The target is a GNAT family N-acetyltransferase from Ruoffia.

Target sequence: MSIRLATQSDFDIIMDNYRVMTEYPGQVEAGAGWVLGIYPDETMIQEAINLKQYYVFELEDKICGGMIINEAYTEGYEKVSWQIQADEGEFISIHALGVMPNARGKGIAKALVQFAQAYGNKRNYKAIRIDVYGVNRAGKKLYPATGFVLVDTIELYYEDTGLAEYLMYEYII

Starting binder: RYEAYVASREVEEFAEAVEENPISEEALQDLKNLLDVMDNMVERSKKKADESEKGLARYREYVAIRERAREILELVEEIRQ

Here is the predicted structure of the unmutated complex.
């Protein structure tokens, strides 16, 4: 089992995995608010692969989860009372982190987050900052369990969720 | 949640990979893939440049990043001649 950069050959599998995740019955109650074709969409994933920002969790030659790590953030982050001062370029975020329903309960999401923490440490970032959709039960458990601190709750607009409440988490590296 | 993003620091990582091994076909292809993404990002940001000062600043930033990546590619292709 390993976490590695995605390659072009992984693209179709990654997109099919997101389809499975978004269509899985239990995801409505614990969902990230994703609508396939809006977020994540094919262009977003293809570009993340090309930019070497997409990481996959591979178990026995099967991709069971993945995420994007980069410096992108949403307008509105400047209103948050983050624990530390970090300018643009000094913090990273995790996007589109997902685990296949049939691979849950194996610590894969935690391993992905810990990989991102090690990634940020190696590259001397000051923090990881993320926003979690307010109804996302899995996210609300995952990030505190990996040492993130809930620093604020704000309203954010995204095309898939609309105007909604988001929990703002920060991990100091 | 984001649209596609690349920072100047990330372009530097592509450049470093090429500088460490200028004849690497993988590093060269990675840089070409970066440039393809930059073309799309510049085009998308150009549409927003007329809408706000922030949009214009982002557009100019992406243009500058793309030009840096192009200069690196040109240097590598000269080395490989």
């Amino acid at each position: 089992m390993s976490i590695r950069l995605a390659t072009q050959s992984d693209f179709d599998i990654i997109m099919d995995n997101y389809r499975v995740m978004t269509e899985y019955p239990g995801q409505v109650e614990a969902g990230a608010g994703w609508v396939l074709g809006i977020y994540p969409d094919e262009t977003m994933i293809q570009e993340a692969i090309n930019l070497k920002q997409y990481y996959v969790f591979e178990l026995e030659d099967k991709i069971c989860g993945g995420m994007i790590i980069n410096e992108a953030y949403t307008e509105g982050y400047e209103k948050v009372s983050w624990q530390i001062q970090a300018d643009e370029g000094e913090f990273i975020s995790i996007h589109a982190l997902g685990v296949m329903p049939n691979a849950r309960g194996k610590g894969i999401a935690k391993a992905l987050v810990q990989f991102a923490q090690a990634y940020g440490n190696k590259r001397n970032y000051k923090a990881i900052r993320i926003d979690v959709y307010g109804v996302n039960r899995a996210g609300k458990k995952l990030y505190p369990a990996t040492g993130f601190v809930l620093v604020d709750t704000i309203e954010l607009y995204y095309e898939d969720t609309g105007l909604a409440e988001y929990l703002m988490y920060e991990y100091i590296i | 949640r984001y649209e596609a993003y690349v920072a100047s620091r990330e372009v530097e990582e592509f450049a470093e990979a090429v500088e460490e091994n200028p004849i690497s076909e993988e590093a060269l292809q990675d840089l070409k893939n970066l440039l393809d993404v930059m073309d799309n990002m510049v085009e998308r940001s150009k549409k927003k440049a007329d809408e706000s000062e922030k949009g214009l600043a982002r557009y100019r930033e992406y243009v500058a990043i793309r030009e840096r990546a192009r200069e690196i590619l040109e240097l590598v292709e000269e080395i490989r001649q």

The structures here are computed, so every effect on binding is a prediction rather than a measurement.

What happens if the binder's Arg1 goes to His and Ala4 to Phe?

Prediction: This candidate ranks far lower than the start, with no reliable docking. Arg1, in the binder's opening loop, forms a salt bridge with target Asp160 and hydrogen bonds to Ala32, Tyr39, His95 and Tyr166. Shorter, mostly neutral histidine may not sustain that network, and phenylalanine adds bulk where Ala4 meets target Glu47.

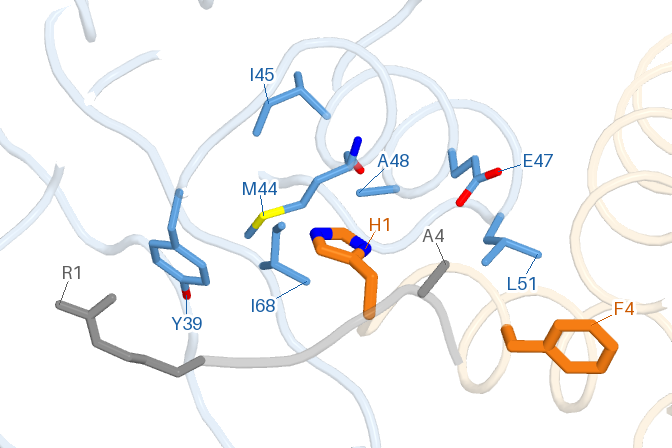
Arg1 to His and Ala4 to Phe, overlaid on the earlier pose near target Tyr39 and Glu47, with old side chains gray, new ones orange and target residues blue. These views use one predicted model apiece and draw its polar contacts as dashes; the text goes by what most predictions agree on, which may be fewer bonds.

How about Arg1 to His with Glu10 to Val?

Prediction: Binding is expected to be much weaker, and the placement is uncertain. Besides disturbing position 1, this pair removes the side chain in the first helix that hydrogen bonds to target Gln53.

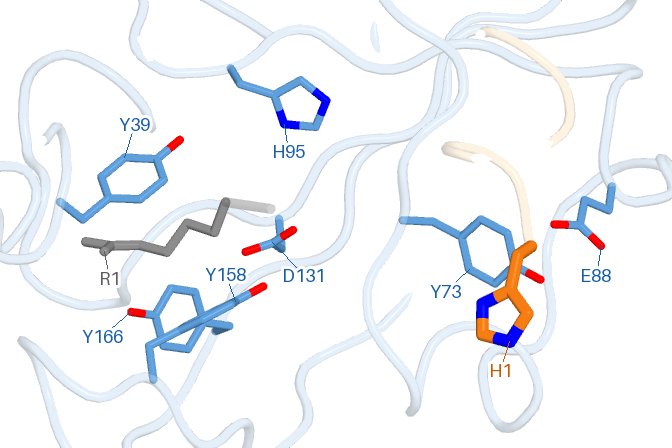
Arg1 to His on the earlier pose, near target Tyr39, His95 and Tyr158.

Where do Tyr2 to Gln, Phe14 to Val, Val37 to His and Arg58 to Lys lead?

Prediction: They rank far lower, without a dependable complex. Tyr2 rests against target Met44, Ile68, Ala72 and His95, while Phe14 and Val37 both cover target Leu51. Losing hydrophobic surface in both places is a plausible cost. Lysine keeps the charge that Arg58 offers target Glu88.

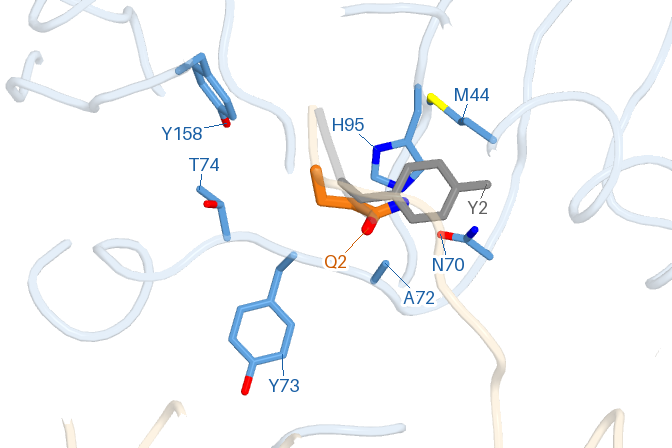
Tyr2 to Gln near target Met44, Ala72 and His95.

What about Tyr2 to Phe, Tyr5 to His, Glu10 to Asn and Asp30 to Asn?

Prediction: Modeled binding is much weaker, with no clear fit. Both rings stay aromatic, but Tyr5 shrinks beside target Glu71 and Ala72, Glu10 shortens beside Gln53, and Asp30 loses the charge that pairs with target Lys52. Modest changes may add up.

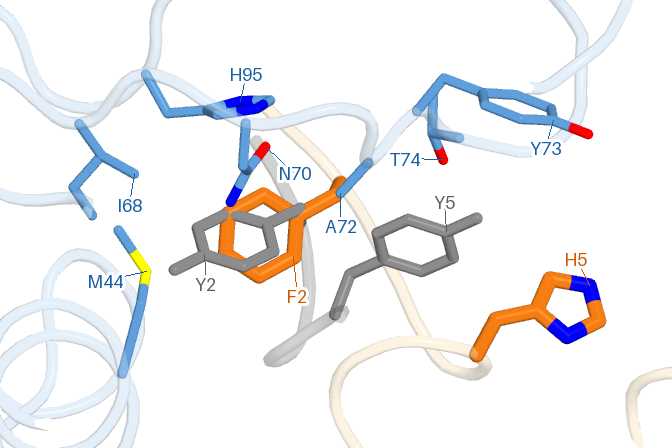
Tyr2 to Phe and Tyr5 to His near target Met44, Ala72 and His95.

How do Tyr2 to Leu, Glu13 to Gly, Arg44 to Val and Lys54 to Arg fare?

Prediction: The candidate ranks far lower and cannot be placed reliably. Glu13 and Arg44 give up the charges behind their salt bridges to target Arg123 and Glu47. Glycine may also loosen the first helix.

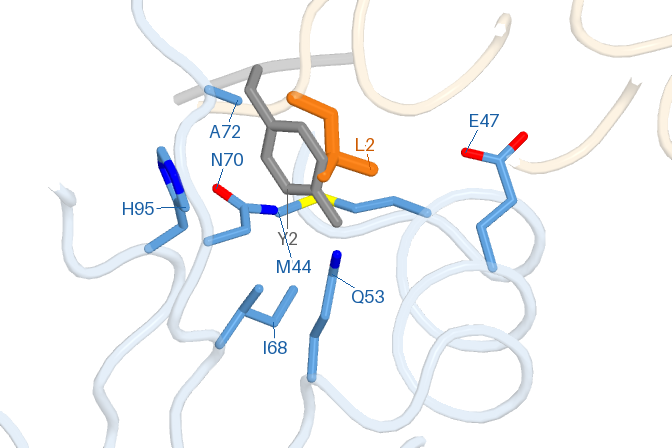
Tyr2 to Leu near target Met44, Ile68 and His95.

What follows from Arg9 to Gln, Glu13 to Leu, Phe14 to Tyr and Asn33 to Asp?

Prediction: Predicted binding is far weaker, and the docking is doubtful. Leucine cannot pair with target Arg123, tyrosine brings a hydroxyl toward hydrophobic target Leu51, and aspartate puts a charge by target Asn50. Any of these could contribute.

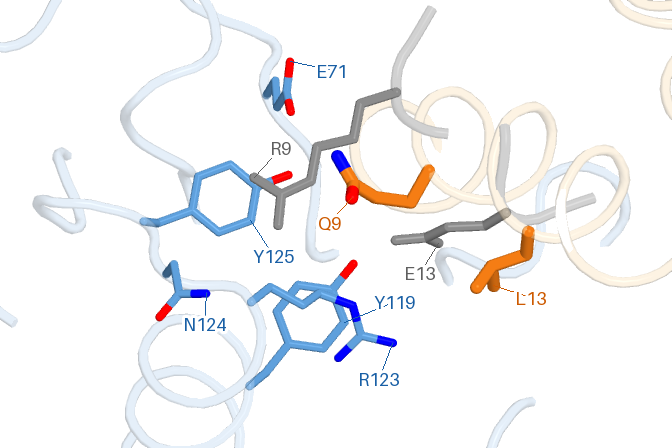
Arg9 to Gln and Glu13 to Leu on the earlier pose, near target Glu71, Arg123 and Tyr125.

What if Arg1 to His, Ala4 to Phe, Glu10 to Val and Asn40 to Ser come together?

Prediction: This candidate ranks higher and becomes the best design so far. His1 lies against target Tyr39 and Tyr158 and hydrogen bonds to Asp160. Phe4 rests on target Glu47, and Ser40 hydrogen bonds to that glutamate, which Asn40 only grazed. Val10 gives up the bond to target Gln53. The loop also shifts, with binder Glu3 gaining a backbone hydrogen bond to target Tyr73.

Three of these replacements fared badly in pairs, so their value seems to depend on context. Ser40 is the newcomer, but no candidate isolates it.

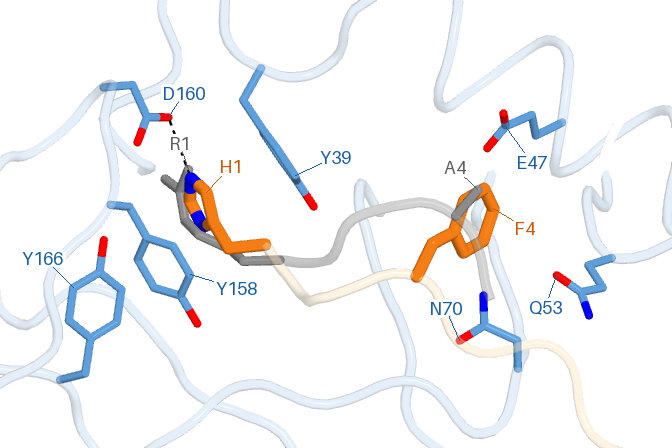
Arg1 to His and Ala4 to Phe near target Tyr39, Glu47, Tyr158 and Asp160.

From this design, what do Val37 to Ala and Arg58 to Gln do?

Prediction: They rank far lower, leaving no trustworthy pose. Alanine offers less surface where Val37, in the second helix, meets target Glu47, Asn50 and Leu51. Neutral glutamine cannot keep the third helix's salt bridge to target Glu88.

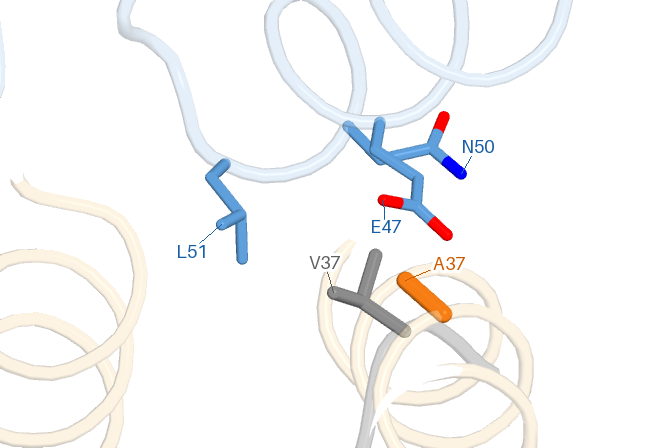
Val37 to Ala on the earlier pose, near target Glu47, Asn50 and Leu51.

And Glu3 to Leu, Phe4 to Leu, Val10 to Ala and Phe14 to Val?

Prediction: Computed binding is much weaker, with an unsettled interface. The rings against target Glu47 and against Leu51 and Lys52 both give way to smaller side chains, which probably thins the packing.

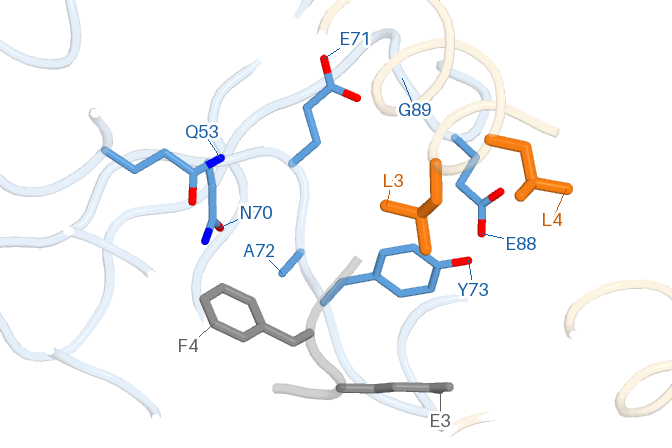
Glu3 to Leu and Phe4 to Leu on the earlier pose, near target Asn70, Ala72 and Tyr73.

What comes of Arg9 to Glu and Arg44 to Gln?

Prediction: The pair ranks far lower, and no convincing complex emerges. Arg9 now hydrogen bonds to target Tyr125 and the backbone of Arg123. Glutamate puts a negative charge near target Glu71 instead, while Gln44 forfeits the salt bridge to target Glu47.

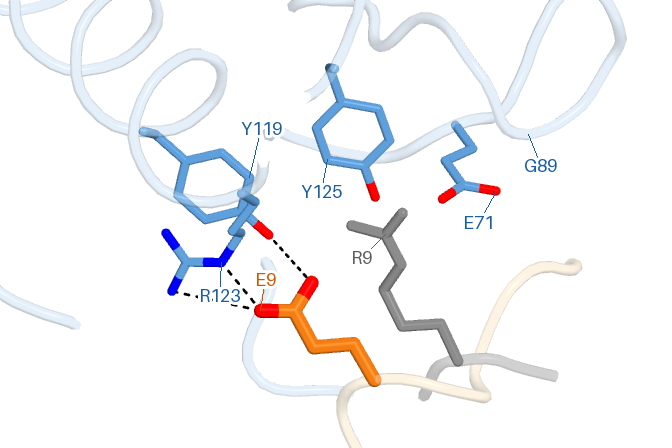
Arg9 to Glu near target Glu71, Arg123 and Tyr125.

How does the binder take Tyr2 to Lys, Tyr5 to Ile, Asp30 to Phe and Val37 to Ile?

Prediction: Expected binding is far weaker, with its position unresolved. Two rings that flank target Ala72 disappear, along with the charge facing target Lys52. The added hydrophobic bulk at 30 and 37 does not appear to compensate.

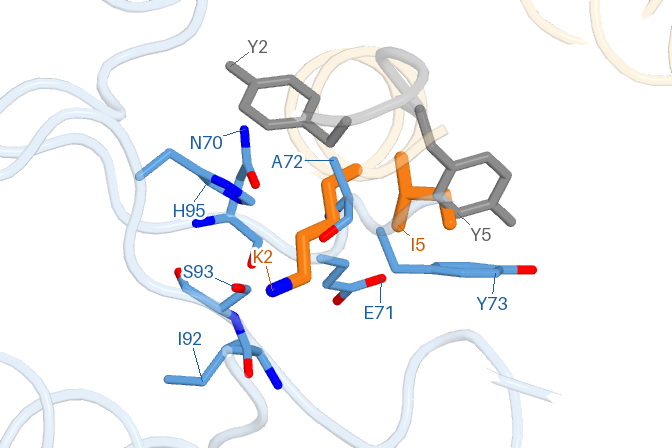
Tyr2 to Lys and Tyr5 to Ile on the earlier pose, near target Glu71, Ala72 and His95.

What about His1 to Asn, Glu3 to Gly, Val6 to Pro and Arg9 to Gln?

Prediction: This set ranks far lower and docks unreliably. Asparagine has no ring for target Tyr39 and Tyr158, and Gln9 has less reach toward target Tyr125. Glycine and proline may also distort the loop that bonds to target Tyr73.

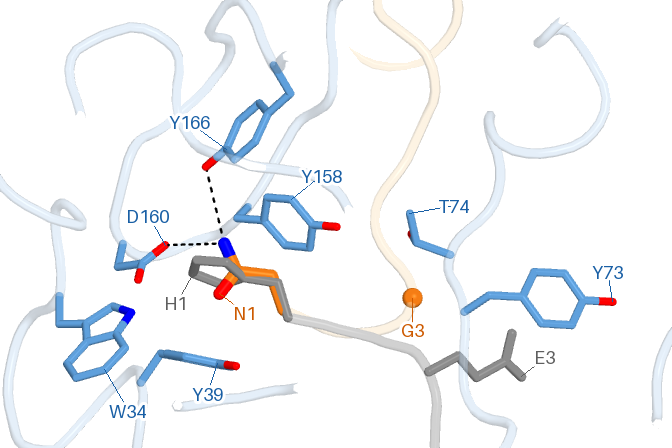
His1 to Asn and Glu3 to Gly near target Tyr39, Tyr73 and Asp160.

What is the effect of His1 to Val and Tyr2 to Lys?

Prediction: Predicted binding is weaker. Val1 only brushes target Tyr158 and Glu159, losing the bonds to Tyr39 and Asp160. Lys2 leaves target Met44, Ala72 and Tyr73 to lie against Tyr39, His95 and Tyr158, forming a salt bridge with Asp131. That new charge pair apparently does not repay the losses.

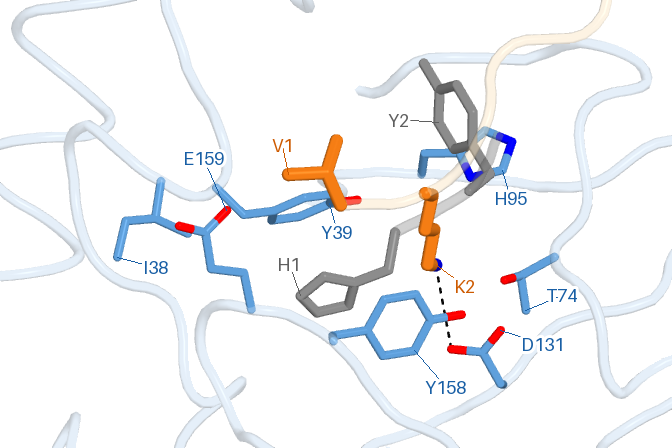
Tyr2 to Lys and His1 to Val near target Tyr39, Asp131 and Tyr158.

Where do Tyr2 to Trp and Phe4 to Lys leave things?

Prediction: The candidate ranks far lower, with no dependable placement. Tryptophan may crowd the space between target Met44 and His95. Lysine trades a ring for a charge that could suit target Glu47, but nothing shows that pair forming.

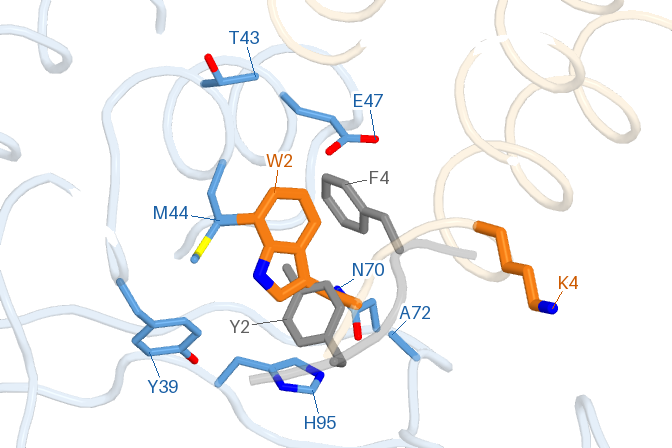
Tyr2 to Trp and Phe4 to Lys near target Met44, Glu47 and His95.

How about Arg9 to Met and Glu26 to Phe?

Prediction: Modeled binding is much weaker, and the pose is in doubt. Methionine cannot reproduce arginine's hydrogen bonds to target Arg123 and Tyr125. Glu26 hardly reaches target Lys52, so contacts say little about its role.

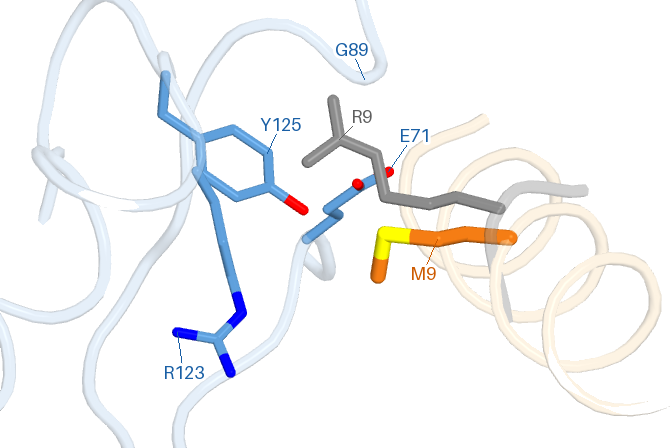
Arg9 to Met on the earlier pose, near target Glu71, Arg123 and Tyr125.

What happens with Tyr5 to Gln and Val37 to Ala?

Prediction: This candidate ranks higher, and both replacements carry forward. Tyr5 lay against target Glu71, Ala72 and Glu88, whereas Gln5 sits on Asn70 and Ala72 and hydrogen bonds to Gln53. Ala37 keeps only the contact with target Leu51. Binder Glu3 gains hydrogen bonds to target Thr74 and the backbone of Glu75, though Arg9 loses its bond to Arg123. The slimmer side chains may let the loop settle differently.

Ala37 also appeared with Arg58 to Gln, so that earlier drop may owe more to losing the arginine.

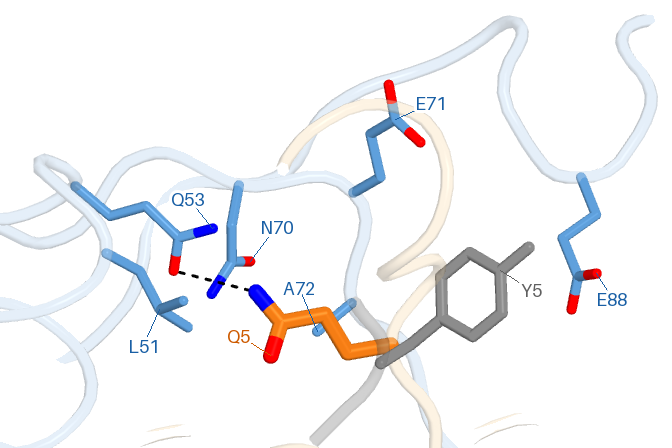
Tyr5 to Gln near target Gln53, Asn70 and Ala72.

What do Tyr2 to Leu, Glu3 to Arg, Asp36 to Glu and Ala37 to Phe bring?

Prediction: They rank far lower than the best design so far, without a credible docking. Arginine would remove a like-charge pairing with target Glu75, but it replaces the side chain bonded to Thr74. Position 2 loses its ring, and Phe37 may crowd target Leu51.

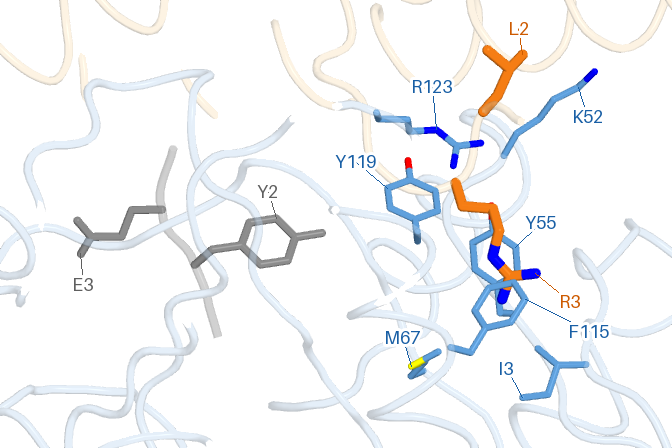
Glu3 to Arg and Tyr2 to Leu on the earlier pose, with target Lys52, Tyr55 and Arg123 drawn.

The best design overall carries His1, Phe4, Gln5, Val10, Ala37 and Ser40. It ranks far higher than the start, and its interface is modeled with confidence.

Final binder: HYEFQVASRVVEEFAEAVEENPISEEALQDLKNLLDAMDSMVERSKKKADESEKGLARYREYVAIRERAREILELVEEIRQ

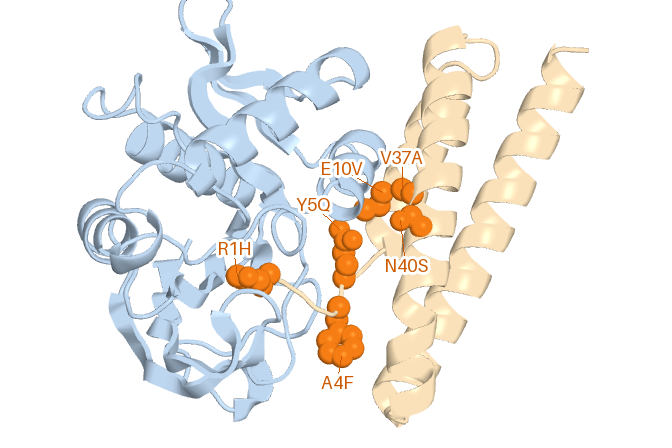
The final complex, with the target pale blue, the binder pale orange and side chains that differ from the start as orange spheres.

The predictions favor a closely fitted opening loop. His1 offers a ring to target Tyr39 and Tyr158 and a hydrogen bond to Asp160, while Tyr2 fills the space by target Met44, Ala72, Tyr73 and His95. Glu3 and Phe4, which now rests on target Tyr73 and Glu75, both bond to the backbone of Tyr73. Polar Gln5 reaches target Gln53.

On the helices, they favor aromatic Phe14 and small Ala37 against target Leu51, with Ser40 hydrogen bonding to Glu47. Charges should complement the target: binder Arg9, Arg44 and Arg58 face Glu71, Glu47 and Glu88, and binder Asp30 faces Lys52.

The changes to avoid are replacing Tyr2 or Phe14 and removing those charges, since every candidate that does so ranks lower. All replacements come in groups, however, so these preferences are inferences that may shift with the neighboring residues.